Shaping a minibinder to fit Imm6

The surface this binder covers on the bacterial immunity protein Imm6 is built from helices and neighboring loops. It mixes aromatic and aliphatic side chains with acidic groups and exposed backbone. A 71-residue minibinder lies across it, using its second and third helices and the loop between them.

Target sequence: MRVVELCFMLTYSEAIFAQIKAQYKTQIRTALDECWSFLENKNKSGKDLYILLDDGTDFNGIFIYMQLDNDESNIPLWDNISYAIAATAKEAYLFEHQTQLPSALENIDSNLLDIFIENLEEINSNLYKCVEEIKKFAGNNHSFSKIAALNELGELGLIEL

Starting binder: SELTDEEAEELGDEYYEEVEEAIEEAIADIDDDDEDAIEEAILRVYVKWIRNISSTYEFRDVIKLIYLLRR

Co-folded model of the target and the binder:
């Protein structure tokens, strides 16, 4: 998965985060911030990011939080958040030249982006309408900065600054 | 993505039945009044199946299957 595609998914995940009504928002905030930290600074390992999905040792991880959420309208929001985290974790493993990945990450590729975009349409039409503008933003975001992404979302009216 | 929607539903039904059996076994010796112990035992079963699924399948299939564990 290309860094530009990660920037696209993480940018949209900020808009999704602003909309999702879920018990575990603090945990989503932490997970997205860890992913941005990798994109901006390459300072997180693949394992550091994968445990955000599945801790393996206690009752923590996005896979658990999404399973516990009884609001079915949140499904495409959780799916896209998990896709963004998983794609970022895979890129972090590849950045450190790891040859063994968790099974869930092995086949992540650019086809995930098509599914991510389909889910945006399911979430709401205002998100979906901005796909080409956010693709353009991600292609031009030289710093891959969370702050720049939030400013772009604010200019598009997708979040309140 | 190797699973069709129909294959995922069949696997999900099998996993749901296994989870239900595992829950019954996990809580069998827990006092009915100990709600915290019962809740923890149930959650441990879900965590175990989620971990097994996440270590076995491709990401899209993992997402499909973990939703099917709940009823």
């Amino acid at each position: 998965m290309r860094v530009v595609e990660l920037c696209f998914m993480l940018t949209y995940s900020e808009a999704i985060f602003a909309q999702i009504k879920a018990q575990y928002k603090t945990q989503i905030r932490t997970a997205l911030d860890e992913c941005w930290s990798f994109l901006e600074n390459k300072n997180k390992s693949g394992k550091d990011l994968y445990i955000l999905l599945d801790d393996g040792t206690d009752f923590n991880g996005i896979f658990i939080y999404m399973q516990l959420d009884n609001d079915e309208s949140n499904i495409p929001l959780w799916d896209n958040i998990s896709y963004a985290i998983a794609a970022t974790a895979k890129e972090a493993y590849l950045f450190e030249h790891q040859t063994q990945l968790p099974s869930a990450l092995e086949n992540i590729d650019s086809n995930l982006l098509d599914i991510f975009i389909e889910n945006l349409e399911e979430i709401n039409s205002n998100l979906y309408k901005c796909v080409e503008e956010i693709k353009k933003f991600a292609g031009n975001n030289h710093s891959f900065s969370k702050i720049a992404a939030l400013n772009e979302l604010g200019e598009l009216g997708l979040i309140e600054l | 993505s190797e699973l069709t929607d129909e294959e995922a539903e069949e696997l999900g039904d099998e996993y749901y039945e296994e989870v239900e059996e595992a829950i019954e076994e996990a809580i069998a010796d827990i006092d009915d009044d100990d709600e915290d112990a019962i809740e923890e035992a149930i959650l441990r079963v879900y965590v175990k199946w989620i971990r097994n699924i996440s270590s076995t399948y491709e990401f899209r299939d993992v997402i499909k299957l973990i939703y099917l564990l709940r009823r």

All structures here are predicted, and every effect on binding is computed from them rather than measured. Each trial alters the current lead, the best design so far, and is compared with it. Substitutions are always in the binder, and Imm6 residues are always identified as the target's.

1. Binder Y57 sits in the loop, just grazing target S103 and A104. Does Y57L retain, exceed or fall short of the starting design's binding? Result: It is predicted to fall short. The variant cannot be placed reliably on the target. Such faint contacts don't explain the loss, though the ring may help shape the loop.

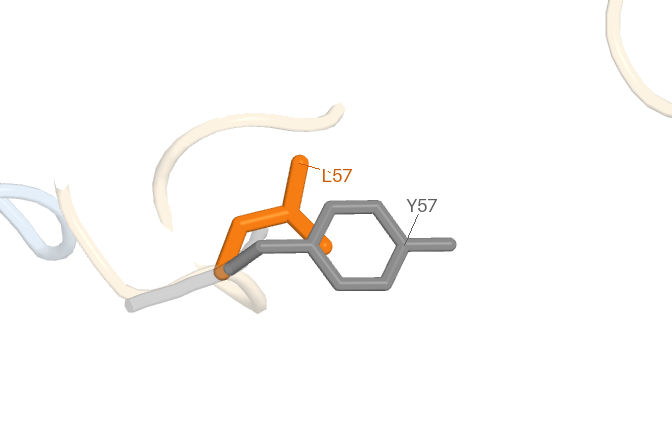
Y57L laid onto the earlier pose, with the old side chain gray and the new one orange; target residues, blue in other close-ups, are too distant to draw. Each close-up shows one of several predicted models, with close polar atoms joined by dashes; only those that persist from model to model count as bonds in the text.

2. Next in the loop, E58 rests against target N107 and hydrogen-bonds to it. Would E58L cost the binder some grip? Result: Yes, its predicted grip loosens. No dependable binding pose emerges. Leucine's side chain cannot hydrogen-bond and probably makes a poor partner for the target's amide.

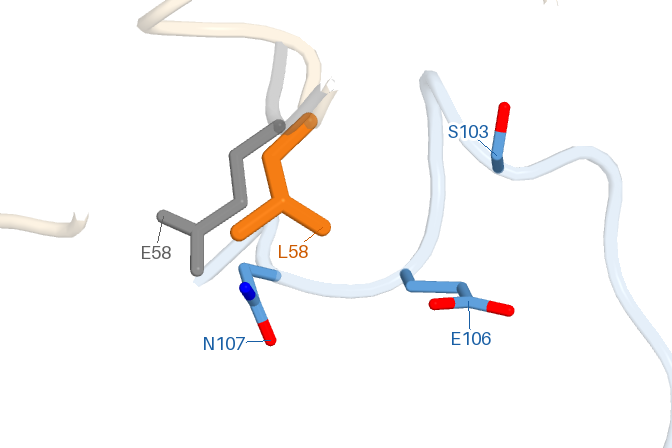
E58L beside target S103, E106 and N107.

3. Near the end of helix 3, R70 brushes target Q67, D69 and N70. Is R70K a gain, a loss or a wash? Result: A predicted wash, so it is not kept. Lysine leans on target Q67 and hydrogen-bonds to the backbone of target Q67 and D69. Elsewhere, binder Y57 gains a backbone bond to target A104, and binder F59 reaches target L112. Extra contacts need not add up to a better design.

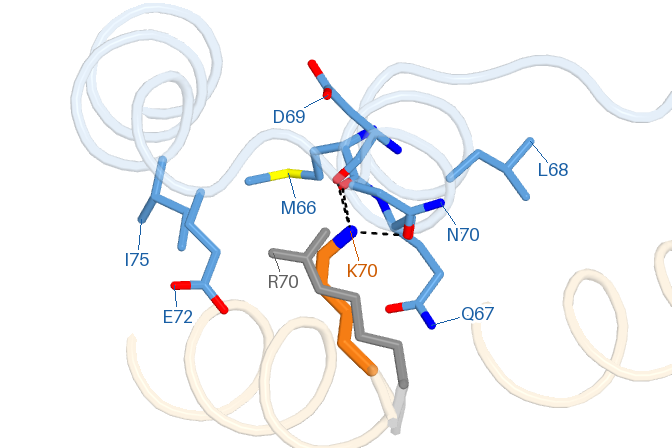
R70K with nearby target residues, including Q67, D69 and N70.

4. In helix 2, R51 lies against target G56 and hydrogen-bonds to its backbone. Is the binder weaker or stronger with R51P? Result: Weaker, as modelled. Its placement becomes uncertain. Proline lacks the backbone NH that a helix relies on, so it probably distorts helix 2 while also giving up the arginine's bond.

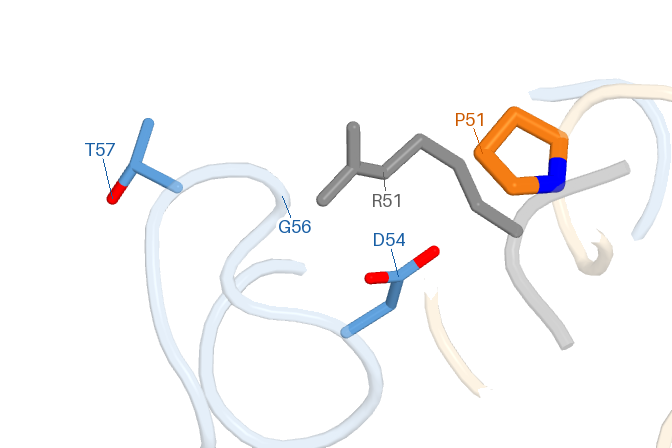
R51P laid onto the earlier pose, near target D54, G56 and T57.

5. E40 in helix 2 touches target F59, loop residue E58 bonds to target N107, and R70 skims target Q67, D69 and N70. Do E40R, E58F and R70M together make the binder less effective? Result: Yes, it is predicted to bind less well. There is no trustworthy pose to inspect. Another hydrophobic residue at position 58 echoes trial 2, but any of the three could be responsible.

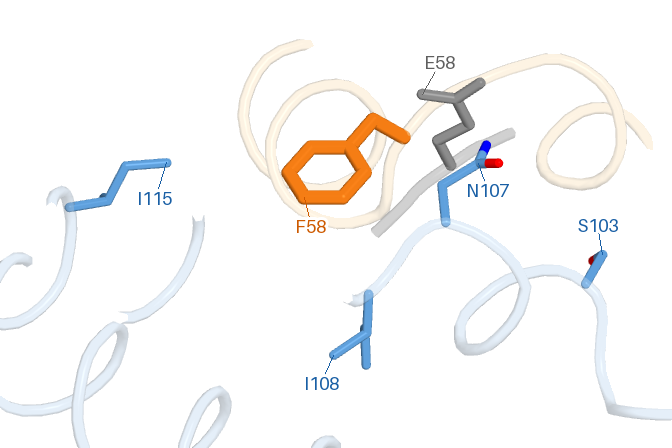
E58F with target S103, N107, I108 and I115.

6. Back in helix 2, R51 reaches the backbone of target G56. Does R51H retain, exceed or fall short of the current lead's binding? Result: Its predicted binding far exceeds it, and this variant becomes the current lead. Histidine stays against target G56 but hydrogen-bonds to target D54, while binder F59 loses its packing against target A104. The compact ring may suit this acidic loop because it holds a hydrogen-bond donor in place with less flexibility to surrender than arginine.

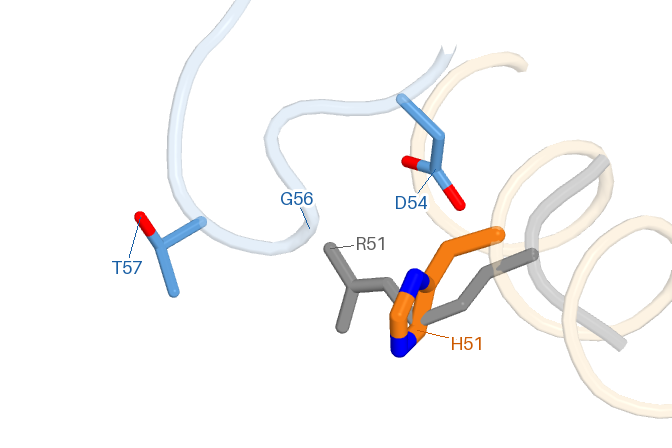
R51H beside target D54, G56 and T57.

7. I50 in helix 2 meets target F63, I64 and Q67. Binder F59 in helix 3 nestles among target F63, S82, Y83, A86 and I108, with a backbone bond to target A104. Would I50L with F59Y loosen the grip? Result: Yes, the computed grip is far looser. No convincing complex emerges. A hydroxyl may be unwelcome in that largely nonpolar pocket, although leucine's different branching could also matter.

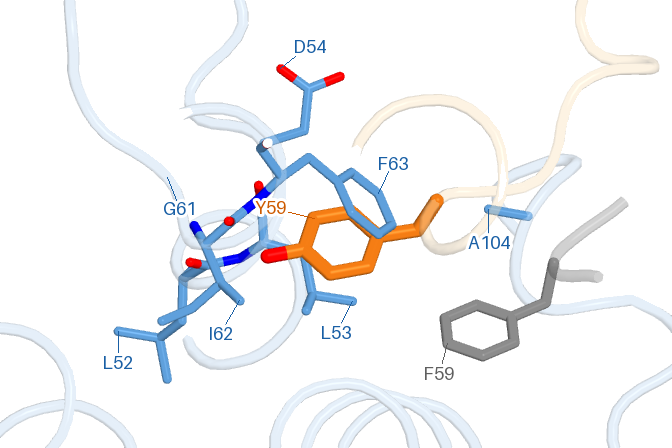
F59Y laid onto the earlier pose, with target residues including L53, F63 and A104.

8. Late in helix 2, S55 hydrogen-bonds through its backbone to target S103. A quick check on S55N: gain, loss or wash? Result: A wash in the prediction, and serine stays. Asparagine makes the same bond, presumably because a backbone contact depends little on the side chain.

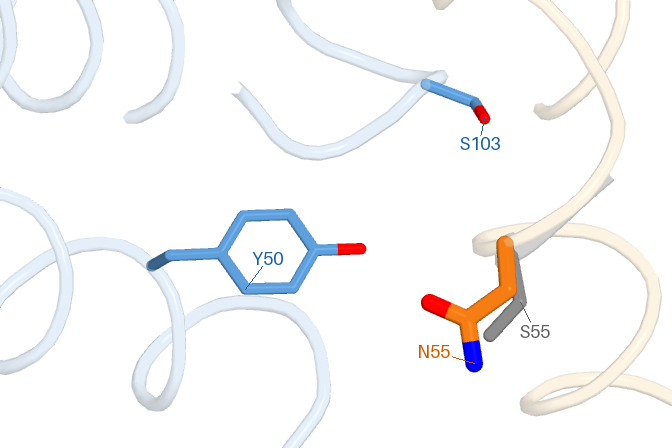
S55N near target Y50 and S103.

9. Along helix 2, I50 contacts target F63, I64 and Q67, H51 bonds to target D54, and S55 bonds to target S103. Weaker or stronger with I50Y, H51N and S55T? Result: Predicted to be much weaker. The binder has no reliable placement. Tyrosine may crowd position 50, or asparagine may fail to reproduce histidine's geometry, but the effects cannot be separated.

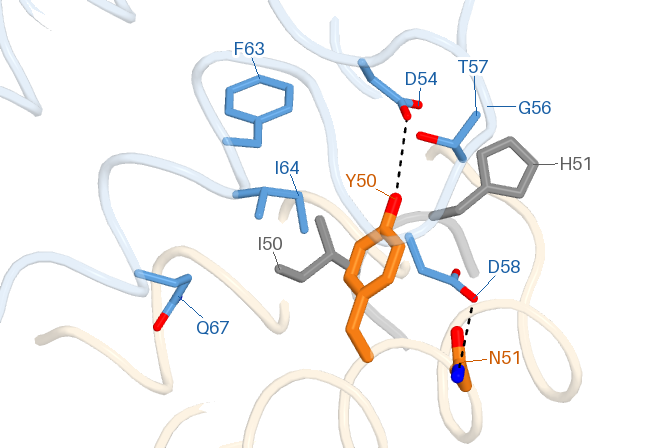
I50Y and H51N with target residues including D54, G56, F63, I64 and Q67.

10. In helix 3, binder F59 fills the pocket by target F63 and Y83, while binder I66 covers target F63 and M66. Do F59Y and I66K make the binder less effective? Result: Yes, far less effective by prediction. The pose is too uncertain to read. Both substitutions bring polar groups to hydrophobic surfaces, where shedding water is likely to be costly.

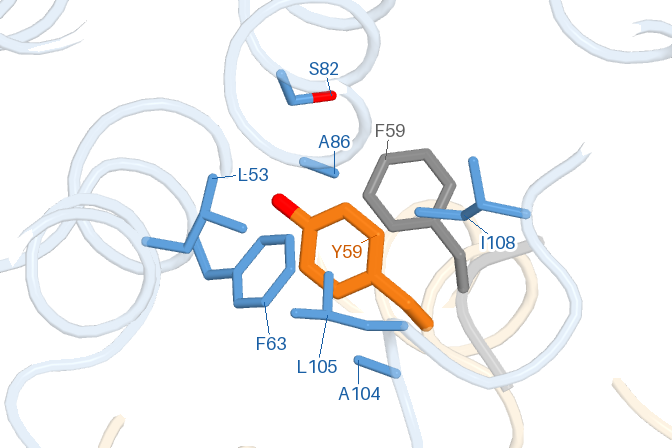
F59Y laid onto the earlier pose, with target residues including F63, S82, A86 and I108.

11. Y46 in helix 2 leans on target Q67, loop residue E58 touches target N107, and binder F59 occupies its pocket. Does a variant with Y46L, E58Q and F59I retain, exceed or fall short of the current lead's binding? Result: It is predicted to fall far short. No credible pose is found. Isoleucine, branched close to the backbone, may fit the pocket poorly, but losing the ring at 46 or the charge at 58 could contribute too.

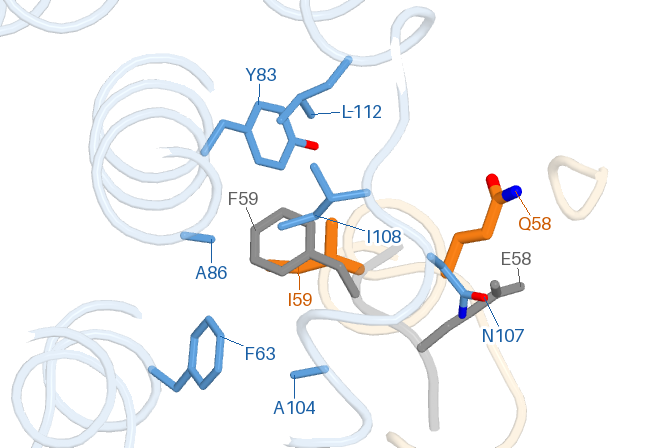
F59I and E58Q with target residues including F63, Y83, N107 and I108.

12. L43 in helix 2 sits against target F59 and L68. Would the binder lose grip with L43F? Result: No, its modelled grip stays about the same, and leucine remains. Phenylalanine keeps both partners, suggesting room for either hydrophobic side chain. The binder picks up contacts with target S103, A104 and E106, but its Y46 parts from target Q67.

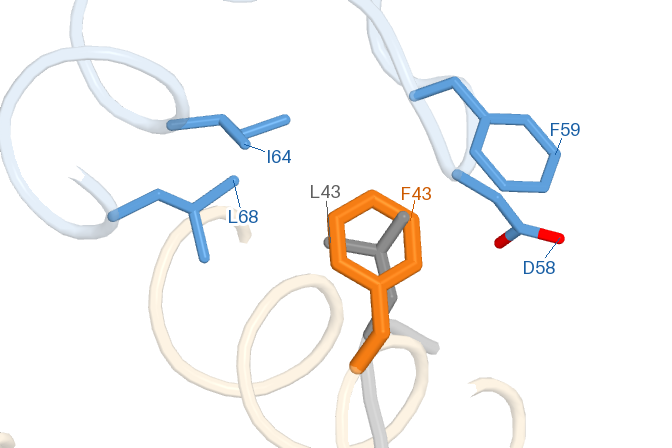
L43F beside target D58, F59, I64 and L68.

13. Binder F59 contacts target F63, S82, Y83, A86 and I108. Farther along helix 3, Y67 touches target M66 and I75 and hydrogen-bonds to target D79. Is F59L with Y67F a gain, a loss or a wash? Result: A predicted gain, and both join the current lead. L59 keeps the pocket contacts except target S82, along with the backbone bond to target A104. F67 keeps its packing but loses the hydrogen bond. Binder I63 trades target F63 for Y83, and binder I66 trades target M66 for Q67. A smaller pocket residue may let the helix settle better, though neither substitution is tested alone here.

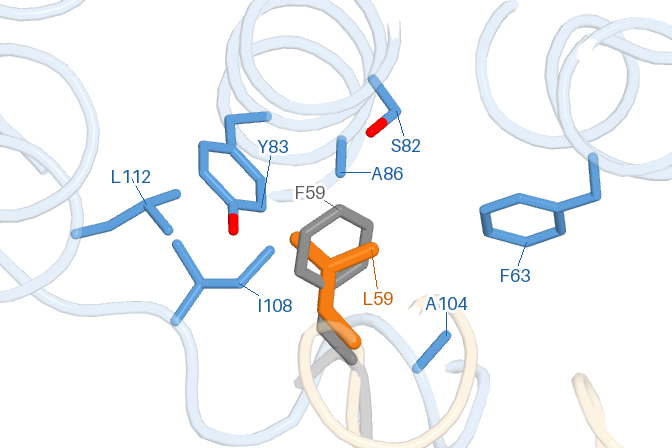
F59L among target F63, S82, Y83, A86, A104, I108 and L112.

14. S55 has its backbone bond to target S103. In helix 3, I63 meets target M66 and Y83, while binder L69 hardly reaches target Q67. Weaker or stronger with S55N, I63V and L69V? Result: Stronger, as computed, and all three carry forward. N55 and V69 contact the target much as their predecessors do, while V63 keeps both partners and adds target D79. Binder S54 gains hydrogen bonds to target Y50 and A104, and binder I66 regains target M66. Since S55N alone is neutral in trial 8, one or both valines may allow a closer fit.

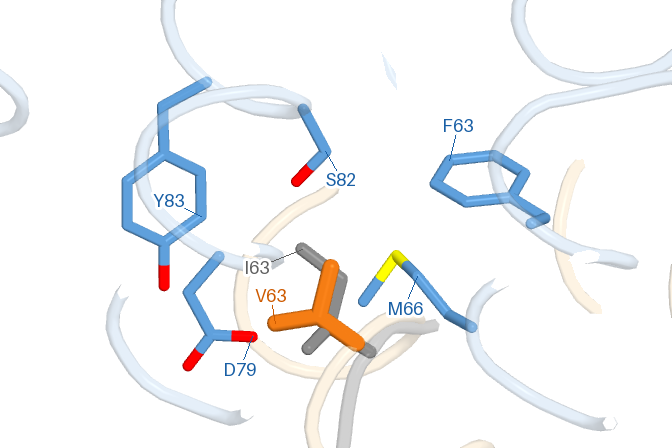
I63V with target F63, M66, D79, S82 and Y83.

15. F67 in helix 3 now rests only on target I75. Does F67Y make the binder less effective? Result: No, it is predicted to be about equally effective, so phenylalanine stays. Tyrosine touches target M66, I75 and D79 and restores the hydrogen bond to that aspartate, while binder E58 regains target N107. The bond perhaps only repays the cost of taking both groups out of water.

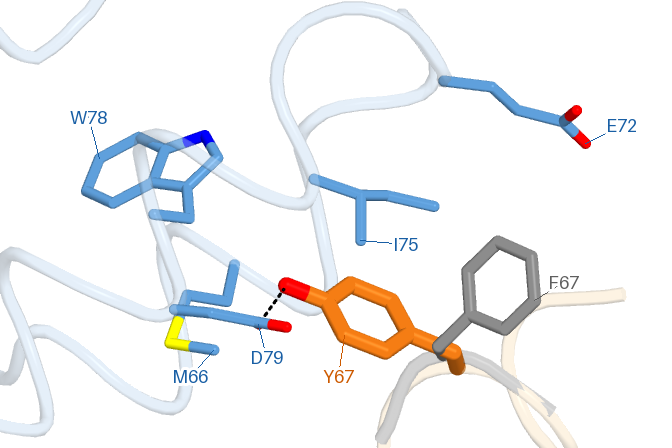
F67Y near target M66, E72, I75, W78 and D79.

16. T56 ends helix 2, in glancing contact with target S103. L59 sits among target F63, Y83, A86, I108 and L112. Does T56L with L59Y retain, exceed or fall short of the current lead's binding? Result: Its predicted binding falls far short. The variant cannot be positioned with confidence. Every variant with tyrosine at 59 fares badly, which points to a mismatch with the pocket, although each carries a second substitution.

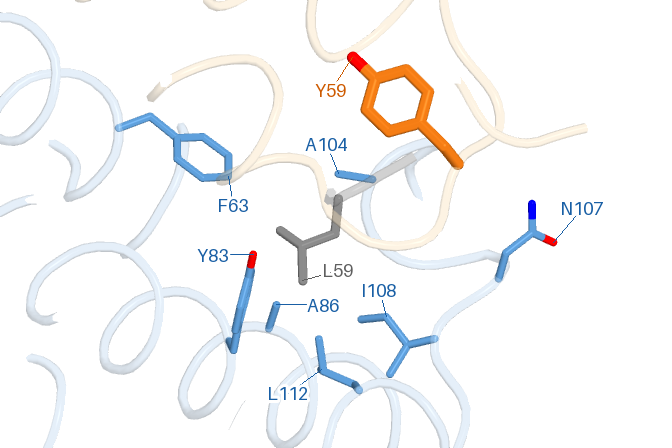
L59Y laid onto the earlier pose, with target residues including F63, Y83, A86 and I108.

The best design overall comes from trial 14. It carries R51H, S55N, F59L, I63V, Y67F and L69V, and is predicted to bind far better than the start.

Final binder: SELTDEEAEELGDEYYEEVEEAIEEAIADIDDDDEDAIEEAILRVYVKWIHNISNTYELRDVVKLIFLVRR

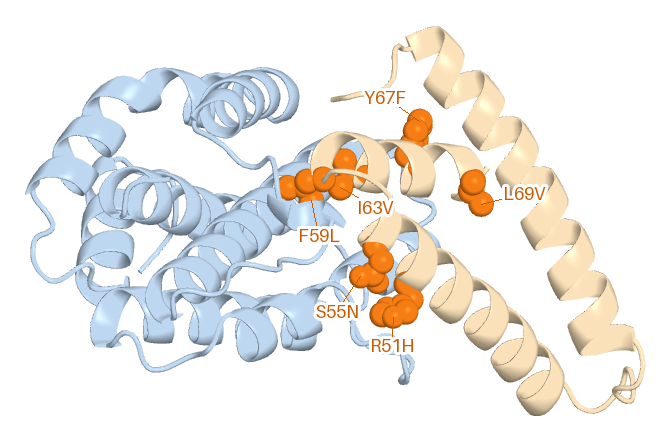
The final complex, with the target pale blue, the binder pale orange and side chains that differ from the start as orange spheres.

So what does Imm6 want from a binder? The predictions favor a hydrophobic face with a few well-placed polar groups. In helix 2, that means nonpolar side chains at 43, 47 and 50 over target F59, F63, I64 and L68. Histidine at 51, the one substitution shown to help alone, joins binder S54 in bonding to target D54. Around the loop, the binder's backbone pairs with target S103 and A104.

In helix 3, the favored design has leucine at 59, in the pocket lined by target F63, Y83, A86, I108 and L112. Aliphatic residues at 62, 63 and 66 cover target F63 and M66, and an aromatic ring at 67 meets target I75, with or without a hydroxyl. Positions 43, 55 and 70 also tolerate conservative changes.

The predictions argue against proline at 51, leucine at 57 and hydrophobic residues at 58. Tyrosine at 59 looks risky as well, as do, more tentatively, isoleucine there, replacements for I50 and a charge at 66, all of which appear only alongside other substitutions.